Designing an antibody Fv against a Chloroflexota response regulator

A phenylalanine on a β-strand was the most distinctive residue of this site, flanked by small hydrophobic side chains and an acidic helix and loop. It belonged to the target, a response regulator transcription factor from unclassified Chloroflexota. All structures and binding effects described here came from computation, not measurement.

Target sequence: MAMALDVAIPVVDPYGSVFRLLRSVELPFSLFRVEDTSEIAADAPFAILSSYGKADAAAVEELAGRVPTVVYAVQVRANEPAPLMRAMAYVSDRMPVGLIRDVIVSALSRASV

Starting Fv: VH: QVQLQESGPGLVKPSETLSLTCTVSGFSLSDSNPHWVRQAPGKGLEWLGVIYHDGKTKYNTPFTSRLTISVDTSKNQFSLKLSSVTAADTAVYYCARDPFFALDHWGQGTLVTVSS VL: EIVLTQSPDFQSVTPKEKVTITCRASQSVEPVLHWYQQKPDQSPKLLIKHTSTLASGIPSRFSGSGSGTDFTLTINSLEAEDAATYYCQQSRSSPWTFGQGTKLEIK

The predicted pose of the binder on its target:
């Protein structure tokens, strides 16, 4: 059984597609969608950030530089650039659901220290 | 310790601009999303708006044309201006801190009366 | 805009009793639903954040629960100092909104 973490995790996702995909992953903590990285203050314990392509690189660098962040990339292609190093981890919709869950839970656990 | 303190005139004439300042200590405005909330006498709480750490603002719908929230991080202050006030704007005005989607510290509040 | 409706508007209660206040949202606000206490002539004070997490310094007789659109604040064994008005508030969507308030009085 997965251990439930008593924490609310914001998912920055203006489209809502990543948020809906993450709900099906059955994470052991609460998620809520926000539209903009501006809404995430520096005291946020953790965030998940949607990425729909390289146009989002500035948002990744800005948020991950101040808040522990996992990036969820949609429709990752073989020739897309490597993620910036500031995020704790990167996952994508092409990964098995169990691996997505394990990476996110591991990242949150590391951020909690 | 986190503290917020509202200041400004307690009496404003109709049609003029209500102007308030919130002075903060114990935290940095560059790391927080400060809000303004008001409460008319005997009534409930009404959210006015927020200024995010990156300078973007959001205002409650009835105030979008009259409200300006701004920040001066060098003075540890943020402010509210509400133009074209009427008696309906008479309220206690609060500033509050939002570290993570909840208002965890509030100022003591300042009553502003709109009267001729 | 998300409307929060509290119930009851007013309740007169005996000390040591359990008090339950509900908040219903017009659409899902889970988990960013919060509860505040406001005593006469005082600022609101955060009691419960994110549905169920006690704010710093809040006595354990206060608890919060709920999901989706339905949320509850519970005061186990009411104390005289708990006479106040209680507000729920959502931060899921701009504009942020408050419930209309629930006033508790002590008999």
């Amino acid at each position: 059984m997965a251990m439930a973490l008593d924490v609310a995790i914001p998912v920055v996702d203006p489209y809502g597609s990543v948020f809906r995909l993450l709900r099906s992953v059955e994470l052991p903590f609460s998620l809520f969608r926000v539209e903009d990285t501006s809404e995430i203050a520096a005291d946020a314990p953790f965030a998940i950030l949607s990425s729909y392509g390289k146009a989002d690189a500035a948002a990744v660098e800005e948020l991950a530089g101040r808040v522990p962040t996992v990036v969820y990339a949609v429709q990752v292609r073989a020739n897309e650039p490597a993620p910036l190093m500031r995020a704790m981890a990167y996952v994508s919709d092409r990964m098995p659901v169990g691996l997505i869950r394990d990476v996110i839970v591991s990242a949150l656990s590391r951020a909690s220290v | 310790q986190v503290q917020l303190q509202e200041s400004g005139p307690g009496l404003v004439k109709p049609s003029e601009t209500l102007s308030l300042t919130c002075t903060v200590s114990g935290f940095s405005l560059s790391d927080s999303n400060p809000h303004w909330v008001r409460q008319a006498p005997g009534k409930g709480l009404e959210w006015l708006g927020v200024i995010y750490h990156d300078g973007k603002t959001k205002y409650n719908t009835p105030f979008t044309s009259r409200l300006t929230i701004s920040v001066d991080t060098s003075k540890n202050q943020f402010s509210l201006k509400l133009s074209s006030v009427t008696a309906a704007d008479t309220a206690v005005y609060y500033c509050a801190r939002d570290p993570f989607f909840a208002l965890d510290h509030w100022g003591q509040g300042t009553l502003v009366t709109v009267s001729s | 805009e998300i409307v929060l409706t509290q119930s009851p508007d007013f309740q007169s209660v005996t000390p040591k009793e359990k008090v339950t206040i509900t908040c219903r949202a017009s659409q899902s606000v889970e988990p960013v639903l919060h509860w505040y206490q406001q005593k006469p002539d005082q600022s609101p004070k955060l009691l419960i954040k994110h549905t169920s997490t006690l704010a710093s310094g809040i006595p354990s007789r206060f608890s919060g629960s709920g999901s989706g659109t339905d949320f509850t604040l519970t005061i186990n064994s009411l104390e005289a100092e708990d006479a106040a008005t209680y507000y729920c508030q959502q931060s899921r969507s701009s504009p942020w909104t408050f419930g209309q308030g629930t006033k508790l009085e002590i008999k």

Binder residues are marked HC (heavy chain) or LC (light chain), and unmarked residues belong to the target. Numbering runs sequentially along each chain. Each mutant was compared with the parent sequence, meaning the best design up to that point.

1. The first mutant changed F to I at HC position 101, P to Y at LC position 31 and V to Y at LC position 32. HC F101 had rested against F32, V34, E39 and I40, and both LC residues had touched F32. Predicted binding was greatly reduced. No reliable complex emerged, perhaps because a central ring was lost while the tyrosines crowded F32.

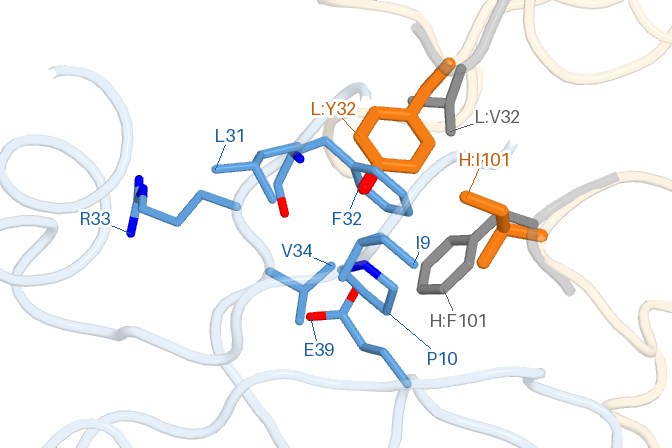
F to I at HC 101 and V to Y at LC 32, overlaid on the parent pose, with old side chains gray, new ones orange, and target residues including F32 and V34 blue. Dashes in these pictures mark polar contacts in a single prediction; the text goes by what most predictions agree on, which may be fewer bonds.

2. Next came Y to R at HC position 52, K to N at HC position 58 and V to L at LC position 32. HC Y52 had covered S38 and E39, HC K58 had grazed E35, and LC V32 had met F32. The calculation strongly disfavored this mutant. It could not be placed with confidence, and lost tyrosine packing was one possible cause.

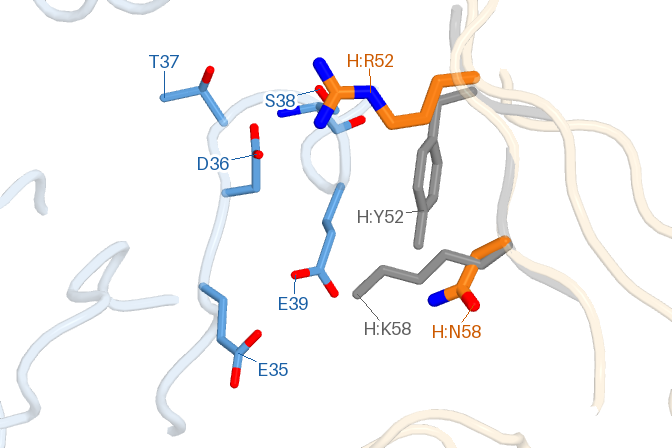
Y to R at HC 52 and K to N at HC 58, overlaid on the parent pose near E35, S38 and E39.

3. H to Y at HC position 53 accompanied three LC substitutions: P to F at position 31, T to I at 53 and R to N at 92. HC H53 had hydrogen-bonded to R66 and the S38 backbone, LC P31 had contacted A8, S30 and F32, and the other two had made only glancing contact. Predicted binding was sharply reduced. Without a dependable structure, no single cause could be identified.

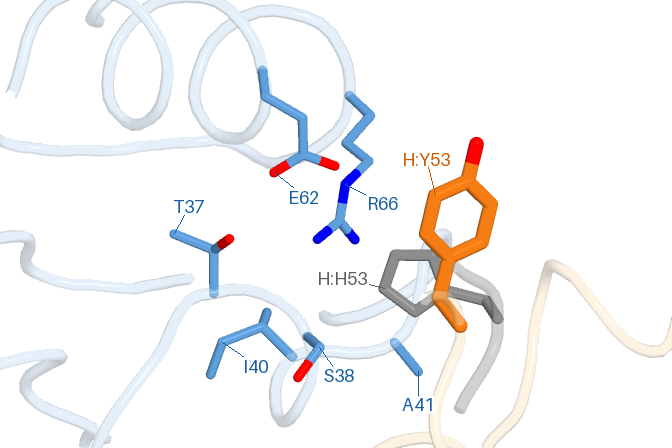
H to Y at HC 53, near S38, E62 and R66.

4. This mutant carried D to Y at HC position 31, D to L at HC position 54 and V to Y at LC position 32. The old residues had contacted A42, S38 and F32, respectively. The combination was heavily disfavored by the calculation. Its binding mode was unresolved, and a larger residue at LC 32 was again a suspect.

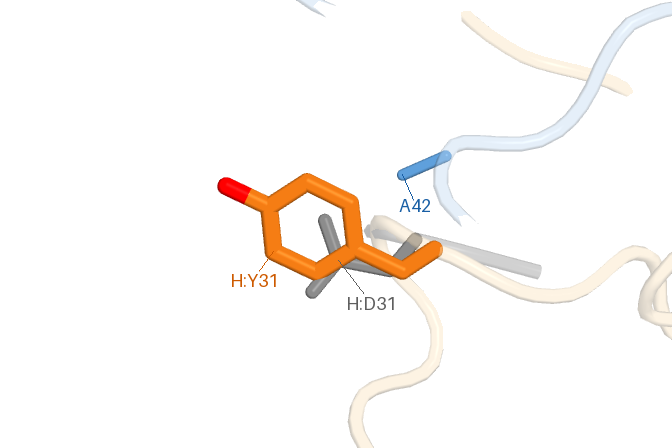
D to Y at HC 31, overlaid on the parent pose beside A42.

5. D to K at HC position 31 was combined with E to D at LC position 30, T to I at LC 53 and R to P at LC 92. HC D31 had made a backbone hydrogen bond with A42, while the LC residues had only brushed F32, D6 and R33, respectively. Predicted binding was improved, and this became the parent sequence. HC K31 kept the backbone bond, LC I53 packed against D6 and V7, and LC P92 reached F32 and V34, although LC P31 left F32. Added nonpolar contact and a positive charge near the acidic loop may both have helped.

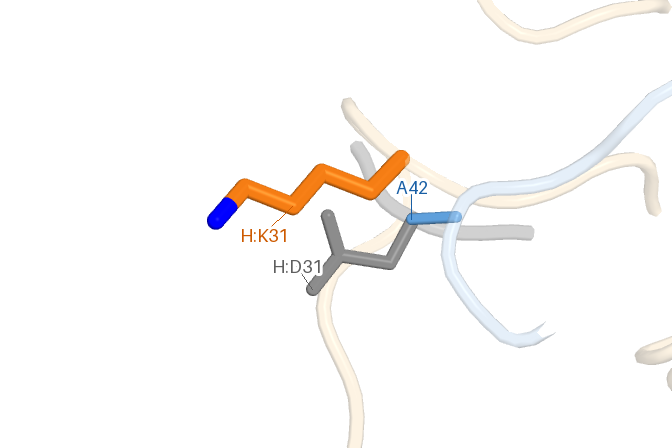
D to K at HC 31, beside A42.

6. The substitutions here were K to E at HC position 58 and I to Y at LC position 53. In the parent sequence, HC K58 had formed salt bridges with E35 and E39, and LC I53 had lain against D6 and V7. The calculation strongly disfavored the pair. No trustworthy pose was found. Repulsion between carboxylates was a likely factor, though the bulky tyrosine could also have contributed.

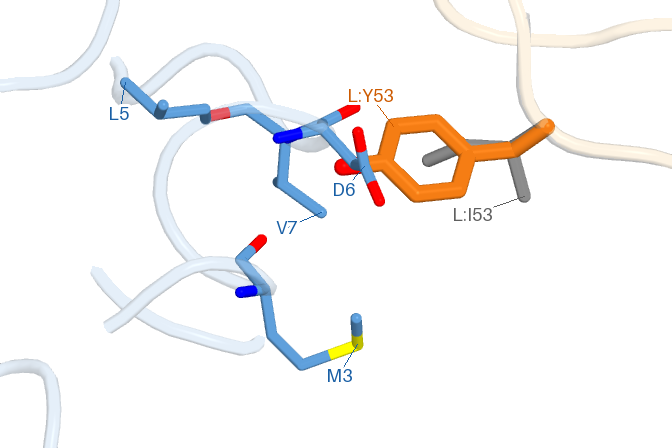
I to Y at LC 53, overlaid on the parent pose near D6 and V7.

7. N to V at HC position 33 came with P to E at LC position 31 and V to P at LC position 32. HC N33 had hydrogen-bonded to the backbone of S38 and E39, LC P31 had touched A8 and S30, and LC V32 had met F32. Predicted binding was reduced. HC V33 contacted A41 and LC P32 still reached F32, but LC E31 found no stable partner, and HC H53 traded its bonds to S38 and R66 for one to E62. Valine's inability to form side-chain hydrogen bonds probably contributed.

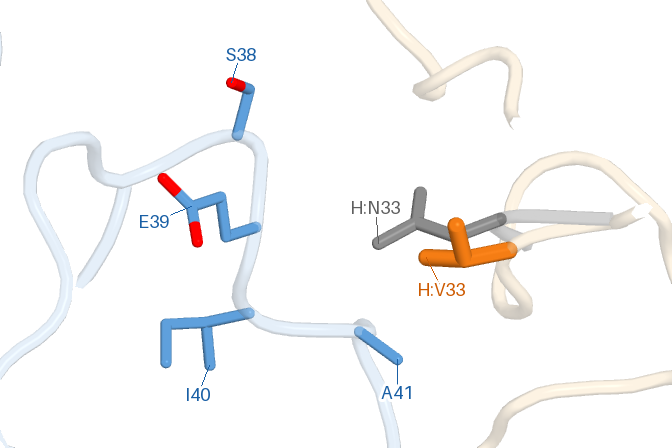
N to V at HC 33, near S38, E39 and A41.

8. This mutant changed F to V at HC position 100, F to W at HC 101, P to L at LC 31 and I to L at LC 53. HC F100 had covered V7, P10, A44 and P45, HC F101 the patch around F32, and the LC residues D6, V7, A8 and S30. Predicted binding was greatly reduced. HC V100 touched only D43, and LC L53 loosened from D6 and V7. HC W101 bonded to the E39 backbone, but HC N33, HC H53 and HC D54 lost hydrogen bonds, suggesting that the reshaped loop displaced its neighbours.

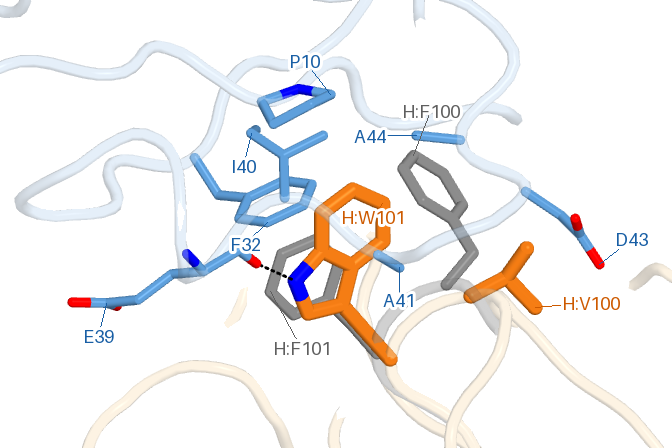
F to W at HC 101 and F to V at HC 100, near P10, F32, E39 and D43.

9. F to N at HC position 100 was paired with P to F at LC position 31. The old ring had contacted V7, P10, A44 and P45, and the proline A8 and S30. Predicted binding was essentially unchanged, so the parent sequence stayed. HC N100 touched P45 and hydrogen-bonded to the A8 backbone, and HC P99 gained a backbone bond with A44. LC H50 gained packing, while LC F31 and LC P92 lay clear of the target. The new interactions apparently balanced those lost.

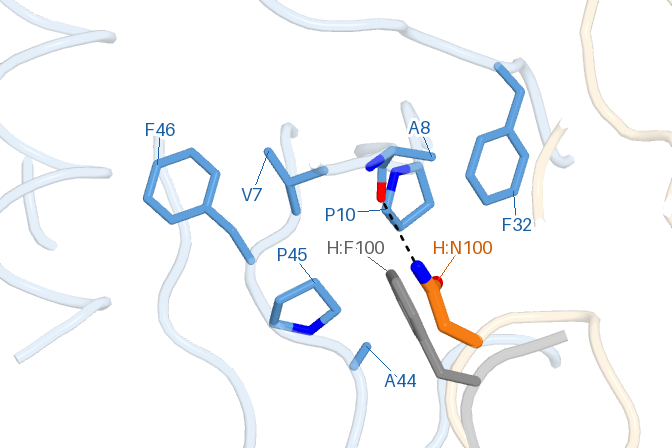
F to N at HC 100, near A8, A44 and P45.

10. F to N at HC position 100 recurred, now with P to V at HC 34 and H to S at HC 53. HC F100 had covered the patch around P10 and P45, HC P34 had made no lasting contact, and HC H53 had bonded to S38 and R66. The calculation favored this mutant, which became the parent sequence. HC N100 again bonded to the A8 backbone. Neither HC V34 nor HC S53 held the target, but HC K31 and HC S32 gained hydrogen bonds to D43, and HC K56 to S38. The benefit may have come indirectly, from the loops settling differently.

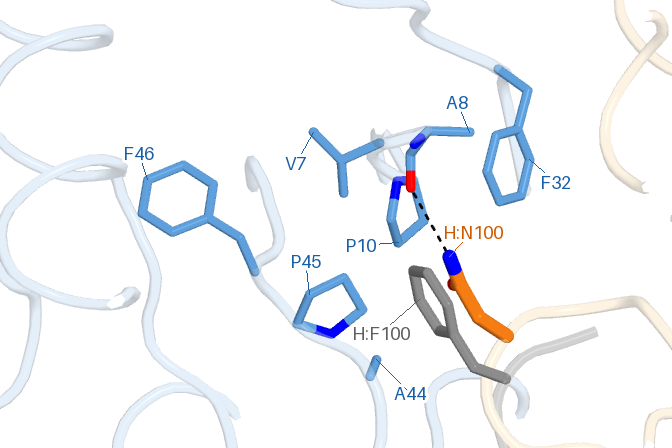
F to N at HC 100, among V7, A8, P10 and P45.

11. D to I at HC position 54 was tested with V to A at LC position 29. HC D54 had hydrogen-bonded to S38, whereas LC V29 had lacked a steady partner. Predicted binding was improved, and both substitutions were carried forward. HC I54 packed against S38, although HC K56 lost its bond there and LC P92 left F32 and V34. Removing a negative charge near D36 plausibly helped, but an indirect effect of LC A29 could not be excluded.

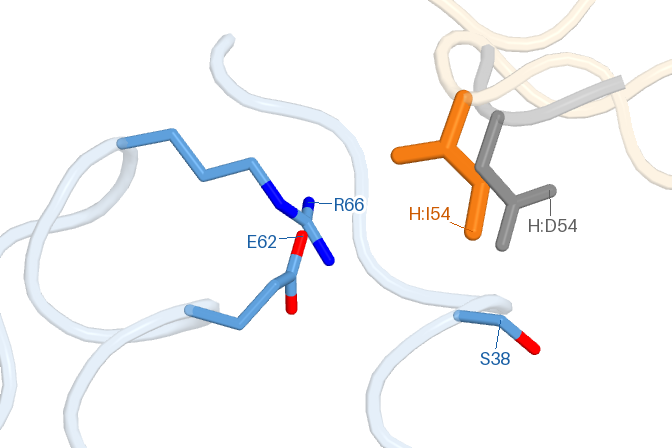
D to I at HC 54, near S38, E62 and R66.

12. The next set was N to L at HC position 33, I to V at HC 54, D to V at HC 98 and V to F at LC 32. HC N33 had bonded to the E39 backbone, HC I54 had met S38, HC D98 had skimmed A41, and LC V32 had touched F32. It was strongly disfavored by the calculation. No convincing complex formed, possibly because of the lost hydrogen bond or crowding at F32.

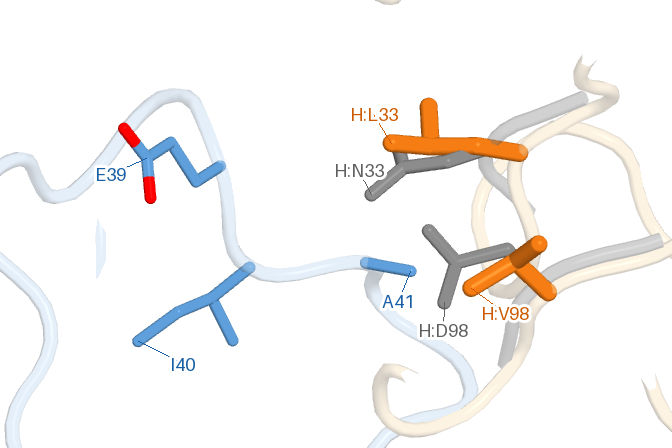
N to L at HC 33 and D to V at HC 98, overlaid on the parent pose near E39, I40 and A41.

13. Four positions returned to their starting residues: K to D at HC position 31, S to H at HC 53, N to F at HC 100 and I to T at LC 53. HC K31 had bonded to A42 and D43, and HC N100 to A8. HC S53 had made only faint contacts, while LC I53 had covered D6 through A8. Predicted binding was sharply reduced. HC F100 regained its packing, and HC H53 and LC T53 bonded to the backbone of I40 and D6. However, backbone bonds to D43, A8 and A44 disappeared, which suggested that this network mattered more.

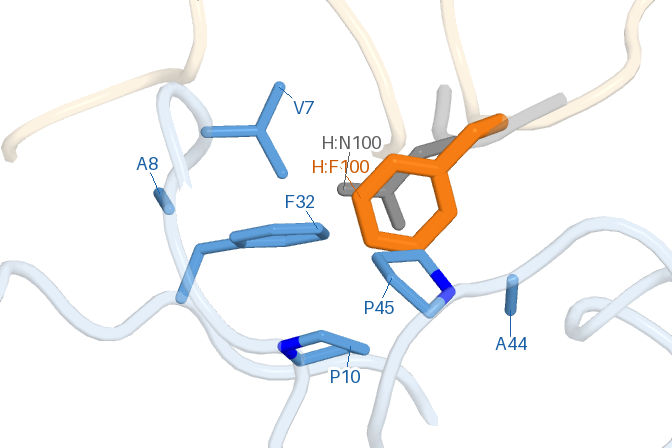
N to F at HC 100, near A8, P10, A44 and P45.

14. S to M at HC position 53 joined D to V at HC 98 and V to W at LC 32. Both HC residues had lightly touched the region around A41, and LC V32 had rested on F32. The calculation heavily disfavored the result. Its placement was uncertain, as in every mutant that enlarged LC 32, which hinted at limited room there.

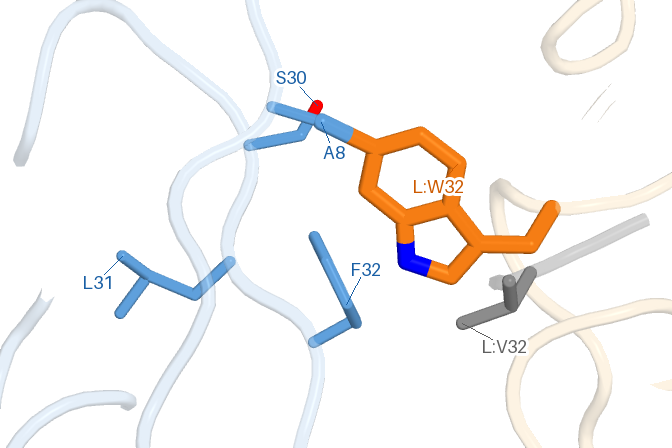
V to W at LC 32, near A8, S30 and F32.

15. N to I at HC position 100 was combined with H to L at LC position 50. HC N100 had bonded to the A8 backbone and touched P45, and LC H50 had contacted A8 and F32. Predicted binding was greatly reduced. HC I100 packed against A8 and F32, LC L50 kept only A8, and HC P99 lost its bond to A44. Nonpolar contact seemingly failed to replace the hydrogen bonds, although neither substitution was tested alone.

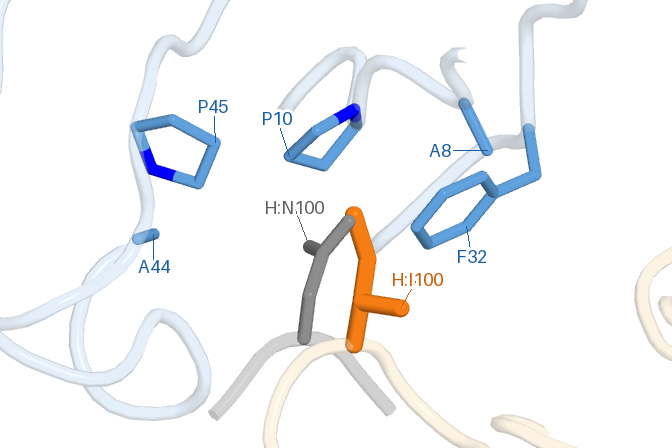
N to I at HC 100, near A8, F32 and P45.

Mutant 11 was the best design overall, with predicted binding greatly improved over the start. It carried HC K31, V34, S53, I54 and N100 in one chain, and LC A29, D30, I53 and P92 in the other.

Final Fv: VH: QVQLQESGPGLVKPSETLSLTCTVSGFSLSKSNVHWVRQAPGKGLEWLGVIYSIGKTKYNTPFTSRLTISVDTSKNQFSLKLSSVTAADTAVYYCARDPNFALDHWGQGTLVTVSS VL: EIVLTQSPDFQSVTPKEKVTITCRASQSADPVLHWYQQKPDQSPKLLIKHTSILASGIPSRFSGSGSGTDFTLTINSLEAEDAATYYCQQSPSSPWTFGQGTKLEIK

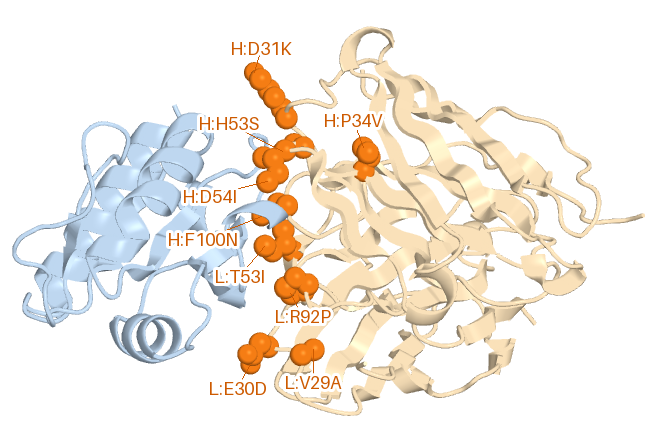
The whole final complex, with the target pale blue, the binder pale orange and side chains that differ from the start as orange spheres.

For this target, the predictions favored a compact hydrophobic centre surrounded by hydrogen bonds to the target backbone. The centre used phenylalanine at HC 101 against F32, V34 and I40, supported by valine at LC 32, histidine at LC 50 and isoleucine at LC 53. Asparagines at HC 33 and HC 100 reached the backbone of E39 and A8, while the main chain of HC K31 and HC P99 paired with A42 through A44. Along the acidic stretch, the predictions favored lysines at HC 31, 56 and 58, tyrosine at HC 52 and isoleucine at HC 54 against S38, and a small serine at HC 53. They disfavored mutants that enlarged LC 32, replaced HC F101, put acidic residues at HC 31 or 58, or exchanged either asparagine for an aliphatic residue. Because substitutions always came in groups, each of these preferences remained an inference.